# Mutating a nanobody against a clostridial GntR-type protein

The starting design was a nanobody (VHH) set against an HTH gntR-type domain-containing protein from Clostridia.

Target: MLRGDESVPEVKDKIVKADSRNEIYNFLRNQILSLAIEPGEMLSENSLSSQMSVSRALVRDALARLIEEGYIVVYPQRGTVVTMIDPERIKQSVHTHIVLEQAVIEEICRQGLTPEQREALEQTLAKQKEITGDNEVLELLAADEHLRYLLSTFCGKEHIWNYFRTMDCDLMRVNYLQYSTFNFKVYMSSLTRWEHTQVEGRLLVDNIMRGDAEAASLICSNHFNTILWNMDTLQGIYPQFFSR

Starting design: EVQLVESGGGVVQPGGSLRLSCAASGFTFSNSITYWYRQAAGIERELIASINWNGLTHYVKSVKGRFTISRDNSENTMYLQMNSLRAEDTGLYYCAKAIIKPVPGIPFGFTPTFYWGQGTLVTVSS

Structure prediction before any mutation:
């Protein structure tokens, strides 16, 4: 009856505590990012409350955050639906990232980093290096998010980070598809897409630390332009997930 | 060189079951995605199910819960188990595969090549 004929992601386990609104949100967001809850799928507060053994009020609060971030939408008379991935919105997100992150990089390079800020970047890169398993794409995405968060906060630009959170829903899902799909070694470089992202992070941080805003900005733009190239391919491979 | 051959189609009564097979030859590896498409008379092919190399599946709403896509890793064969068949499921069922390769000169850029079978007919007669 159910769809359990192959690897369904195992919901751990531990019931989410009633006061853990953030944990419910993170769980649902990760289900959407990993496509365990697919674009176009309808959601029910009652069903989610039952499956997760939490109150409907806590589920509703988590869904409100997901609406604000663009992962779900409420249609009159249709209900609550996970949004389709919109290629046009991704193109705009990539452009916005390139422009705004270049500005962030230039400011950081101009003002320099404190010893505490340098240590925070090194700790983030060390955590990224520990991510080695094929089943850990969500952890890689979270580490990438954290790196971008740190860069924005180091120059007092937390509003830029908040803006990215409201516009990146499609980009984040495309990144999940990219890393989970292209997880084989590219012959000429001997790296997977994962491993290349880790190298990109190291190079980005190294150039920021030596004050080379032009080199850091180029690494940033190349990262996002590669996403655009692979988005066209992913749209062909997974047409069911994309609008249009 | 890559060939896909569907089998298992036939005539079945509503509520019945069929199992379709797709045997693949001429390719060598794990970086492929397998699809089942359906084409009813007068309609364009529609994707109905997919499974990628790591086992992630997708189903269109009209078949979810009734159809199951699977693969046999040792035989290079994919299957579609179709249960609770309806008259609306009548059509030509195609297997397809996308083989993903890197693009020379574009670091970490990839392109797919799609391959299609000839189709196997499923008729659900009421």
């Amino acid at each position: 009856m159910l769809r359990g004929d192959e690897s369904v992601p195992e919901v751990k386990d531990k019931i989410v505590k009633a006061d853990s609104r953030n944990e419910i949100y993170n769980f649902l967001r990760n289900q959407i990012l990993s496509l365990a809850i697919e674009p176009g799928e309808m959601l029910s507060e009652n069903s989610l409350s039952s499956q997760m053994s939490v109150s409907r009020a806590l589920v509703r609060d988590a869904l409100a955050r997901l609406i604000e971030e663009g992962y779900i939408v409420v249609y009159p008379q249709r209900g609550t639906v996970v949004t389709m991935i919109d290629p046009e919105r991704i193109k705009q997100s990539v452009h916005t990232h390139i422009v705004l992150e270049q500005a962030v990089i230039e400011e950081i390079c101009r003002q320099g980093l404190t010893p505490e800020q340098r240590e925070a970047l090194e700790q983030t890169l060390a955590k990224q290096k520990e991510i080695t398993g094929d089943n850990e794409v969500l952890e890689l995405l979270a580490a990438d998010e954290h790196l971008r968060y740190l860069l924005s906060t180091f120059c007092g630009k937390e509003h830029i980070w908040n803006y990215f959170r409201t516009m990146d829903c499609d980009l984040m899902r495309v990144n999940y598809l990219q890393y989970s799909t292209f997880n084989f070694k590219v012959y000429m470089s001997s790296l997977t897409r994962w491993e290349h992202t880790q190298v990109e992070g190291r190079l980005l941080v190294d150039n920021i630390m030596r004050g080379d805003a032009e080199a850091a900005s180029l690494i940033c733009s190349n990262h996002f332009n590669t996403i655009l190239w692979n988005m066209d391919t992913l749209q062909g491979i997974y047409p069911q997930f994309f609008s249009r | 060189e890559v060939q896909l051959v569907e089998s298992g189609g036939g005539v079945v009564q509503p509520g019945g079951s069929l199992r379709l097979s797709c045997a693949a030859s001429g390719f060598t590896f794990s970086n492929s995605i397998t699809y089942w498409y359906r084409q009813a008379a007068g309609i364009e092919r529609e994707l109905i199910a997919s499974i990628n190399w790591n086992g992630l599946t997708h189903y269109v709403k009209s078949v979810k819960g009734r159809f199951t896509i699977s693969r046999d890793n040792s035989e290079n064969t994919m299957y579609l188990q179709m249960n609770s068949l309806r008259a609306e499921d009548t059509g030509l069922y195609y297997c397809a595969k996308a083989i993903i390769k890197p693009v020379p000169g574009i670091p970490f850029g990839f392109t797919p090549t799609f391959y299609w079978g000839q189709g196997t007919l499923v008729t659900v007669s009421s």

All structures and binding outcomes here were predicted by a model, and none was measured. Numbering is sequential along each chain, without an antibody scheme, and residues are the binder's unless marked as the target's.

CDR3 lay across a largely hydrophobic surface. I100 and F110 met target F182 and F184, V103 and I106 covered target W229, and F108 rested against target V186, L191, T192, R193 and H196. In CDR1, I33 and Y35 touched target I237, while in CDR2, N52 and H58 hydrogen-bonded to target Y238 and E38, respectively. Each trial mutated the template, meaning the best design so far.

## Trial 1: F108→G

Per the model, binding after F108→G moved sharply upward, and this became the template. The ring's packing disappeared, and F110 let go of target F184 and V186. However, the backbone at 108 kept its hydrogen bond to target N230 and added one to target H196. Glycine may have relieved crowding or allowed a turn that better presented the backbone.

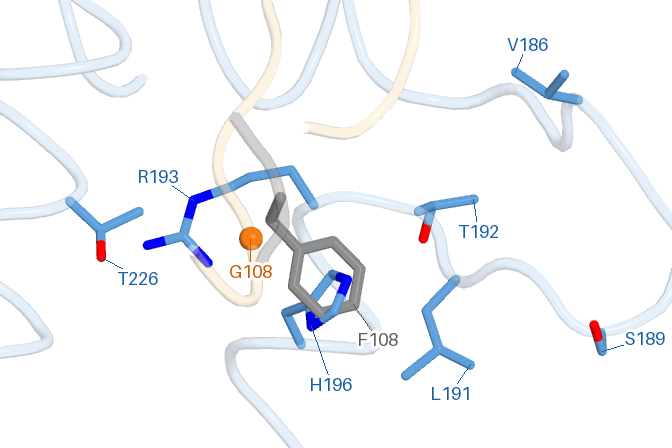
F108→G near target L191, R193 and H196, with the old side chain gray, the new residue orange and the target's residues blue. The close-ups each come from a single predicted structure, whose polar contacts are dashed; some don't hold up in repeat predictions, and the text doesn't count them.

## Trial 2: Y35→L + L56→Y + G108→N

I called Y35→L + L56→Y + G108→N a heavy loser for predicted binding. The pose shifted. Y56 reached target V137, Y176 and S180, but hydrogen bonds vanished from position 35 to target I237, from 108 to target H196, and from H58 to target E38. Those losses may have outweighed the new packing, though no single mutation could be blamed.

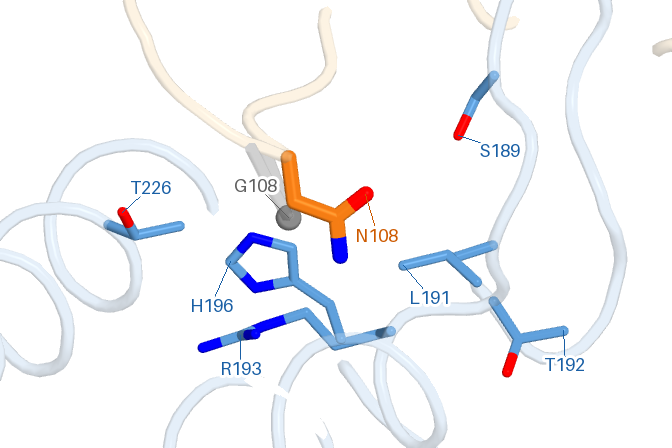
G108→N beside target R193, H196 and T226.

## Trial 3: N31→I + G109→M + F110→Y

With N31→I + G109→M + F110→Y installed, the binder was predicted to be about equivalent, so the template stayed. I31 still touched target F184, Y110 reached it too, and M109 settled against target T226 and W229. Meanwhile, I106 left target W229, suggesting that packing had mostly been redistributed.

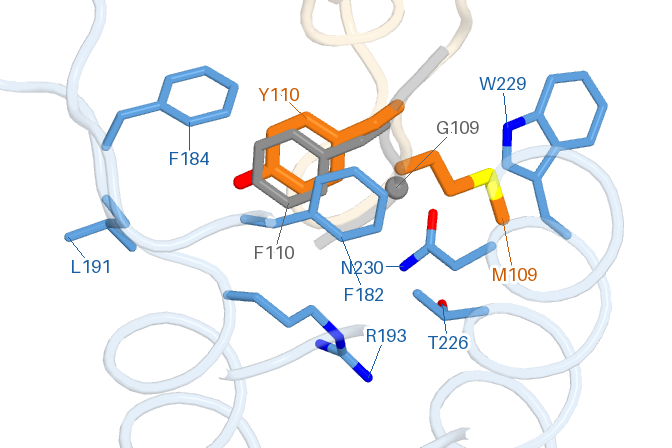
F110→Y and G109→M among target F182, F184, T226 and W229.

## Trial 4: F110→Y

Modelled binding after F110→Y alone moved neither up nor down appreciably. Tyrosine retained the aromatic packing, added target F184, and hydrogen-bonded to the backbone of target L191 and R193. These bonds may only have repaid the cost of taking its hydroxyl out of water.

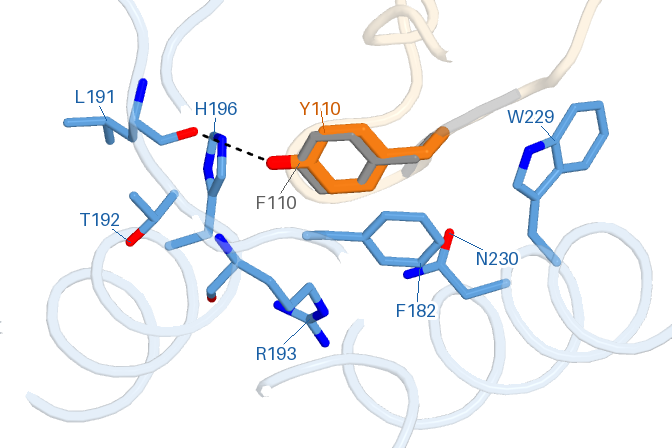
F110→Y near target F182, L191 and R193.

## Trial 5: N31→G

I rated N31→G neutral for predicted binding. Removing the side chain left only a glancing contact with target F184, which suggested that the asparagine had contributed little.

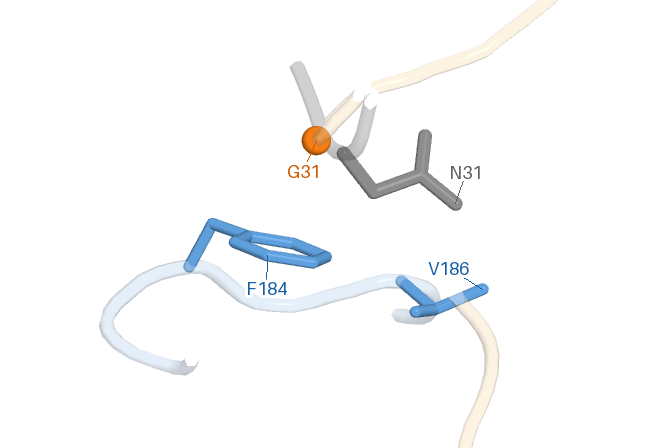
N31→G beside target F184 and V186.

## Trial 6: L56→E + I100→L + P102→F

Carrying L56→E + I100→L + P102→F, the binder was predicted to be far inferior. It could not be placed reliably, so its contacts offered no explanation. In the template, L56 had touched target L2, I100 had nestled among target F182, F184 and I237, and P102 had met target V186. Added charge or altered shape could have disturbed any of these nonpolar fits.

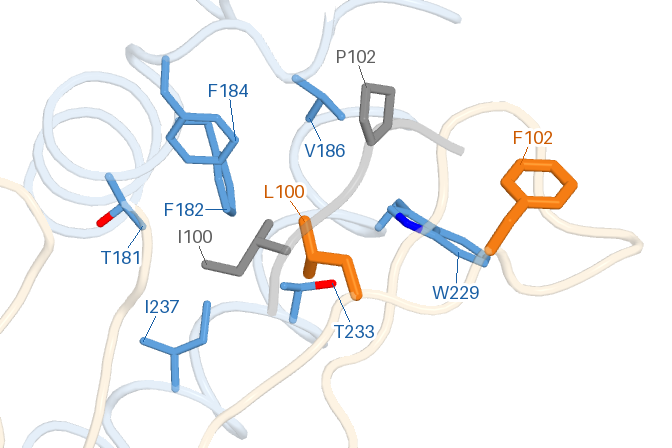
I100→L and P102→F laid onto the template's pose, near target F182, F184, V186 and I237.

## Trial 7: L56→I + F110→R + F114→L

Per the model, binding after L56→I + F110→R + F114→L fell steeply. Again no trustworthy pose emerged. F110 had lain against target F182 and R193, so arginine might have traded aromatic packing for charge repulsion. The other mutations, at positions that had touched target L2 and G236, could also have mattered.

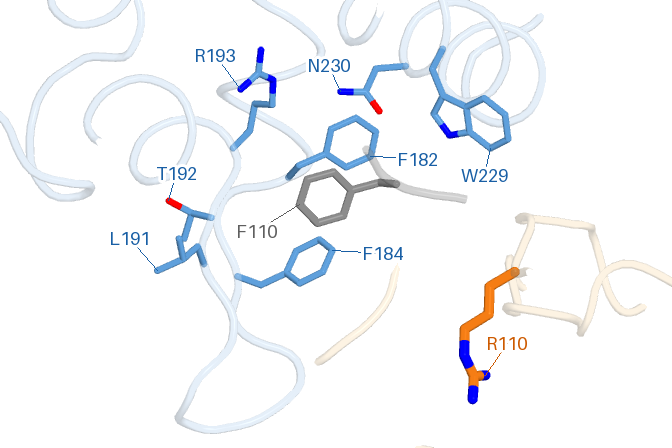
F110→R laid onto the template's pose, near target F182, F184 and R193.

## Trial 8: Y35→K + Y59→S + T111→L

I judged Y35→K + Y59→S + T111→L a loser by a wide margin for computed binding. K35 preserved the hydrogen bond and packing with target I237, position 59 still had no lasting contact, and L111 only grazed target W229 and T233. N31 and I100 lost target F184, but other contacts formed, leaving the size of the drop poorly explained. Partly burying lysine's charge was one possible cost.

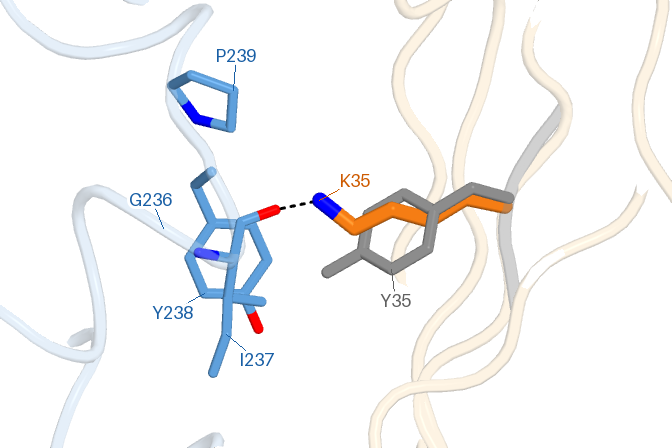
Y35→K beside target G236, I237 and Y238.

## Trial 9: I106→F

With I106→F in place, the model gave a roughly equivalent binder. Phenylalanine stayed on target W229 and extended to target T226, but the extra hydrophobic surface apparently added little.

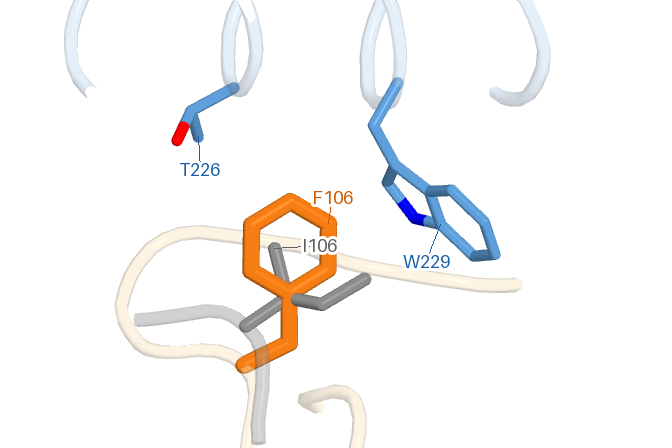
I106→F beside target T226 and W229.

## Trial 10: L56→W + I100→F + I106→M

Predicted binding after L56→W + I100→F + I106→M moved far downward. W56 found target Y176, M106 stayed on target W229, and F100 added target T181 and T233 to the position's earlier contacts. Elsewhere, I33 lost target I237 and L47 lost target Q240. The larger rings may have propped the surfaces apart, although neither was tested alone.

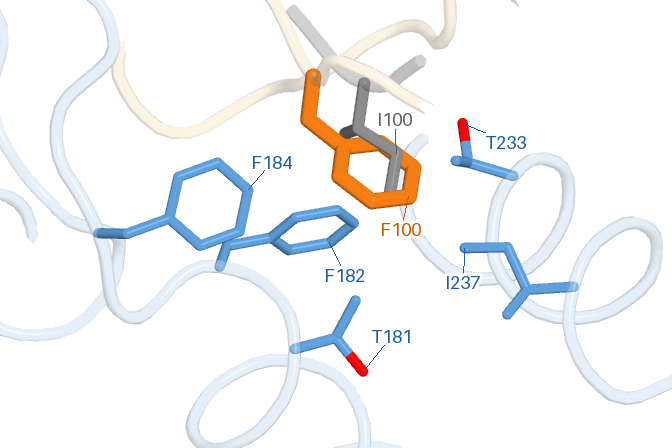
I100→F among target T181, F182, F184, T233 and I237.

## Trial 11: V103→M

I called V103→M neutral for modelled binding. Methionine leaned on target W229 as valine had, so either nonpolar side chain seemed adequate.

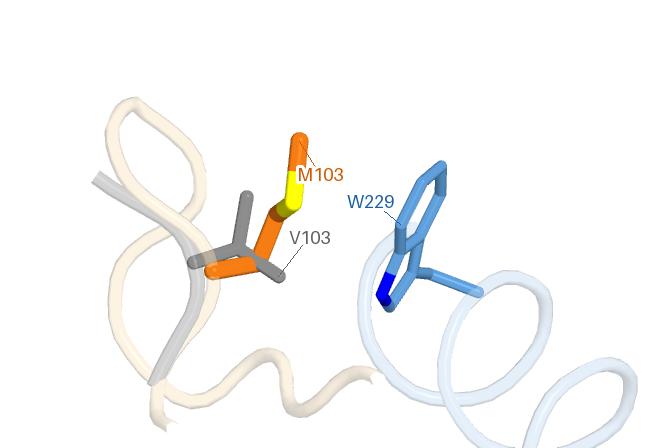
V103→M beside target W229.

## Trial 12: P102→W

With P102→W installed, the binder was predicted to be inferior. Proline's contact with target V186 gave way to tryptophan contacts with target S190, L191 and H196. Proline restricts the backbone, and its shaping of CDR3 may have been worth more than the larger ring's reach.

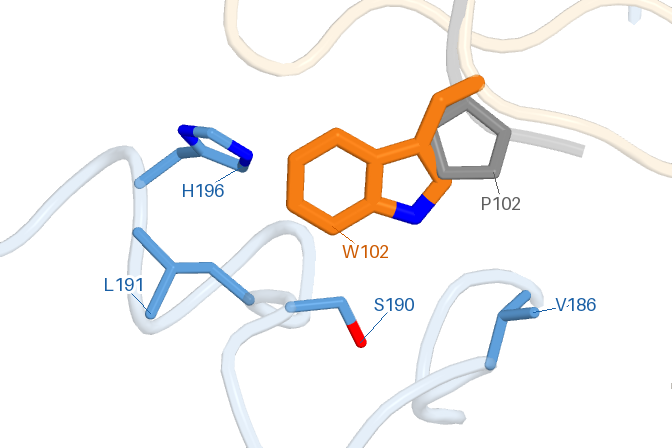
P102→W near target V186, S190, L191 and H196.

## Trial 13: W53→P + G109→L + F110→Y

Per the model, binding after W53→P + G109→L + F110→Y moved upward, and all three joined G108 in the template. Position 53 switched from target F184 to T181, while neighboring N52 gained hydrogen bonds to target S180 and Y238. L109 packed against target T226 and W229, which glycine had only brushed, as V103 and I106 left that tryptophan. Y110 added target F184 and a bond to the backbone of target R193, but lost its own backbone bond to target W229.

Since F110→Y alone had been neutral, the gain plausibly involved a reseated CDR2, leucine's packing, or the combination.

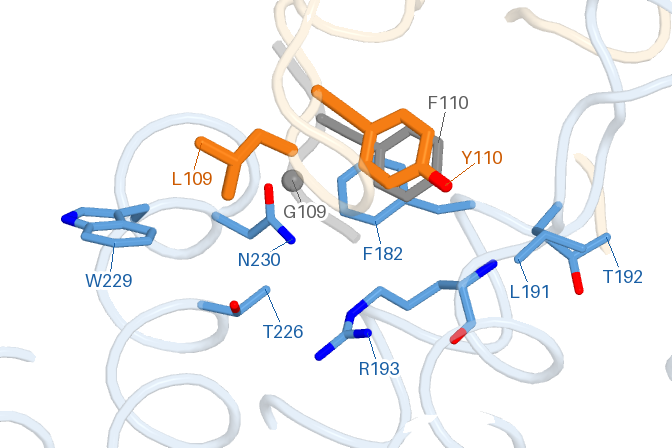
F110→Y and G109→L among target F182, R193, T226 and W229.

## Trial 14: S50→T + L56→V + F114→R

I rated S50→T + L56→V + F114→R a loser for predicted binding against the new template. The binder adopted a different pose, in which R114 formed a salt bridge with target D232 and a hydrogen bond with target T233. T50 remained marginal, and V56 lost leucine's contact with target L35. The new polar contacts apparently did not compensate for the rearrangement.

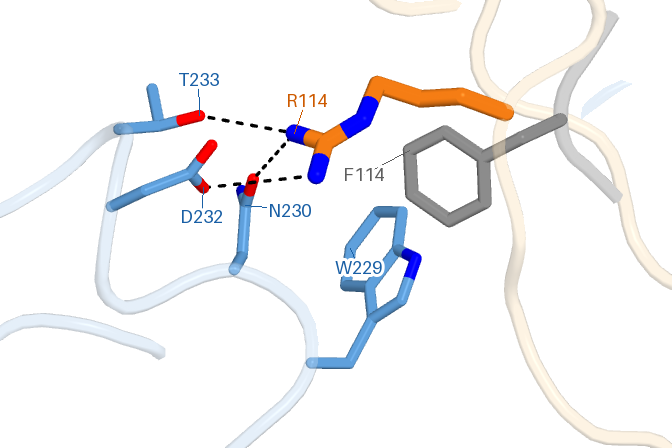
F114→R near target D232 and T233, with the template laid onto the variant's pose.

## Trial 15: N52→D

With N52→D alone, the modelled binder was far inferior. Aspartate lost the hydrogen bonds to target S180 and Y238, P53 came off target T181, and N54 lost its backbone pairing and packing with target S180. Aspartate resembles asparagine in size, but its side chain is charged and cannot donate a hydrogen bond. Either difference could have unseated this stretch of CDR2.

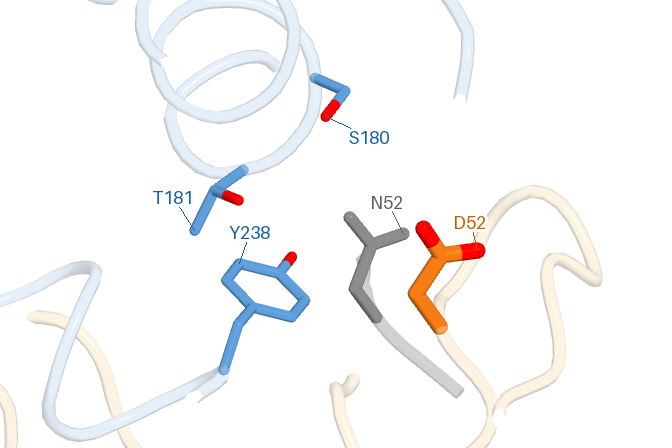
N52→D beside target S180, T181 and Y238.

## Trial 16: N31→L + N52→D + H58→W

Computed binding after N31→L + N52→D + H58→W moved downward. L31 added target V186, while W58 kept target Q240 and F241 but lost histidine's hydrogen bond to target E38. D52 held target Y238 this time, yet CDR2 again lost target S180 and T181. That repetition pointed to aspartate as a likely contributor.

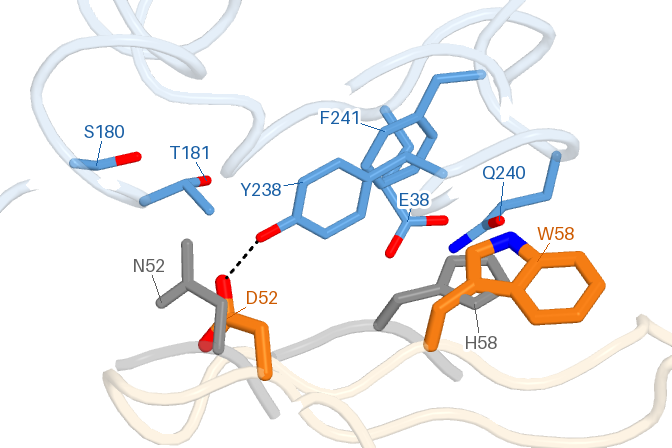
H58→W and N52→D among target E38, S180, Y238 and F241.

## Trial 17: N31→D + P102→L + P112→M

I judged N31→D + P102→L + P112→M a loser for predicted binding. M112 extended from target T233 to G236 and I237, but D31 left target F184, L102 left target V186, and N52 lost its bonds to target S180 and Y238. Replacing the prolines may have reshaped CDR3, though their effects could not be separated from that of the new charge.

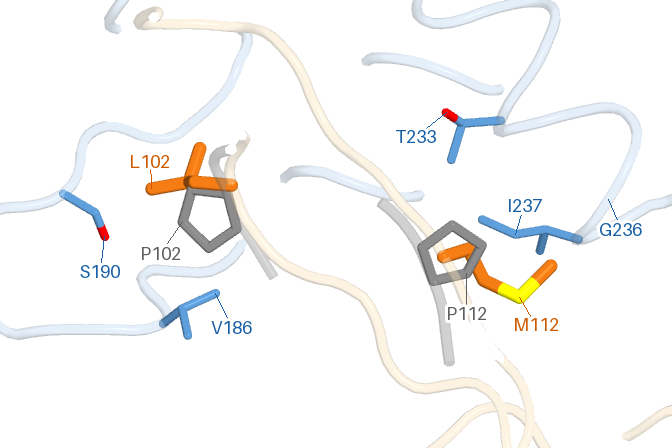
P112→M and P102→L near target V186, S190, T233 and I237.

## The final design

The best design came from trial 13 and carried W53→P + F108→G + G109→L + F110→Y. Its predicted binding was far better than the starting design's, and its interface was modelled with confidence.

Final design: EVQLVESGGGVVQPGGSLRLSCAASGFTFSNSITYWYRQAAGIERELIASINPNGLTHYVKSVKGRFTISRDNSENTMYLQMNSLRAEDTGLYYCAKAIIKPVPGIPGLYTPTFYWGQGTLVTVSS

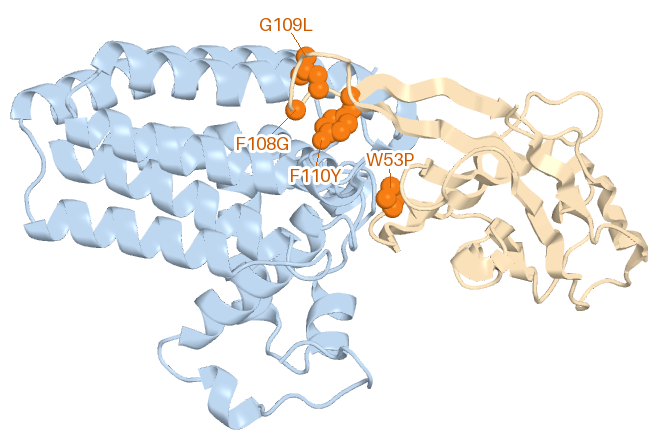
The whole final complex, with the target pale blue, the binder pale orange and side chains that differ from the start as orange spheres.

## What this target wants from a binder

In CDR3, the predictions favored glycine at 108, the only mutation that gave a large gain by itself, with the loop's backbone hydrogen-bonding to target N230 and T233. Around it they favored hydrophobic packing: I100 against target F182, F184 and I237, proline at 102 against target V186, and phenylalanine or tyrosine at 110 against target F182 and R193. Target W229 accepted several nonpolar partners, with L109 serving in the final design.

In CDR2, they favored a neutral amide at 52, bonded to target S180 and Y238, with N54 paired to the backbone of target S180. P53, like L109, was supported only as part of a combination. Y35 at target I237, L56 at target L35 and H58 at target E38 looked worth keeping, though they were changed only alongside other residues.

The predictions argued most directly against aspartate at 52, phenylalanine at 108 and tryptophan at 102, and more tentatively against positive charge at 35 or 110 and extra bulk at 100. Positions 31, 103 and 106 tolerated some change without benefit. Overall, they favored preserving loop shape and well-placed hydrogen bonds over enlarging side chains to touch more of the target.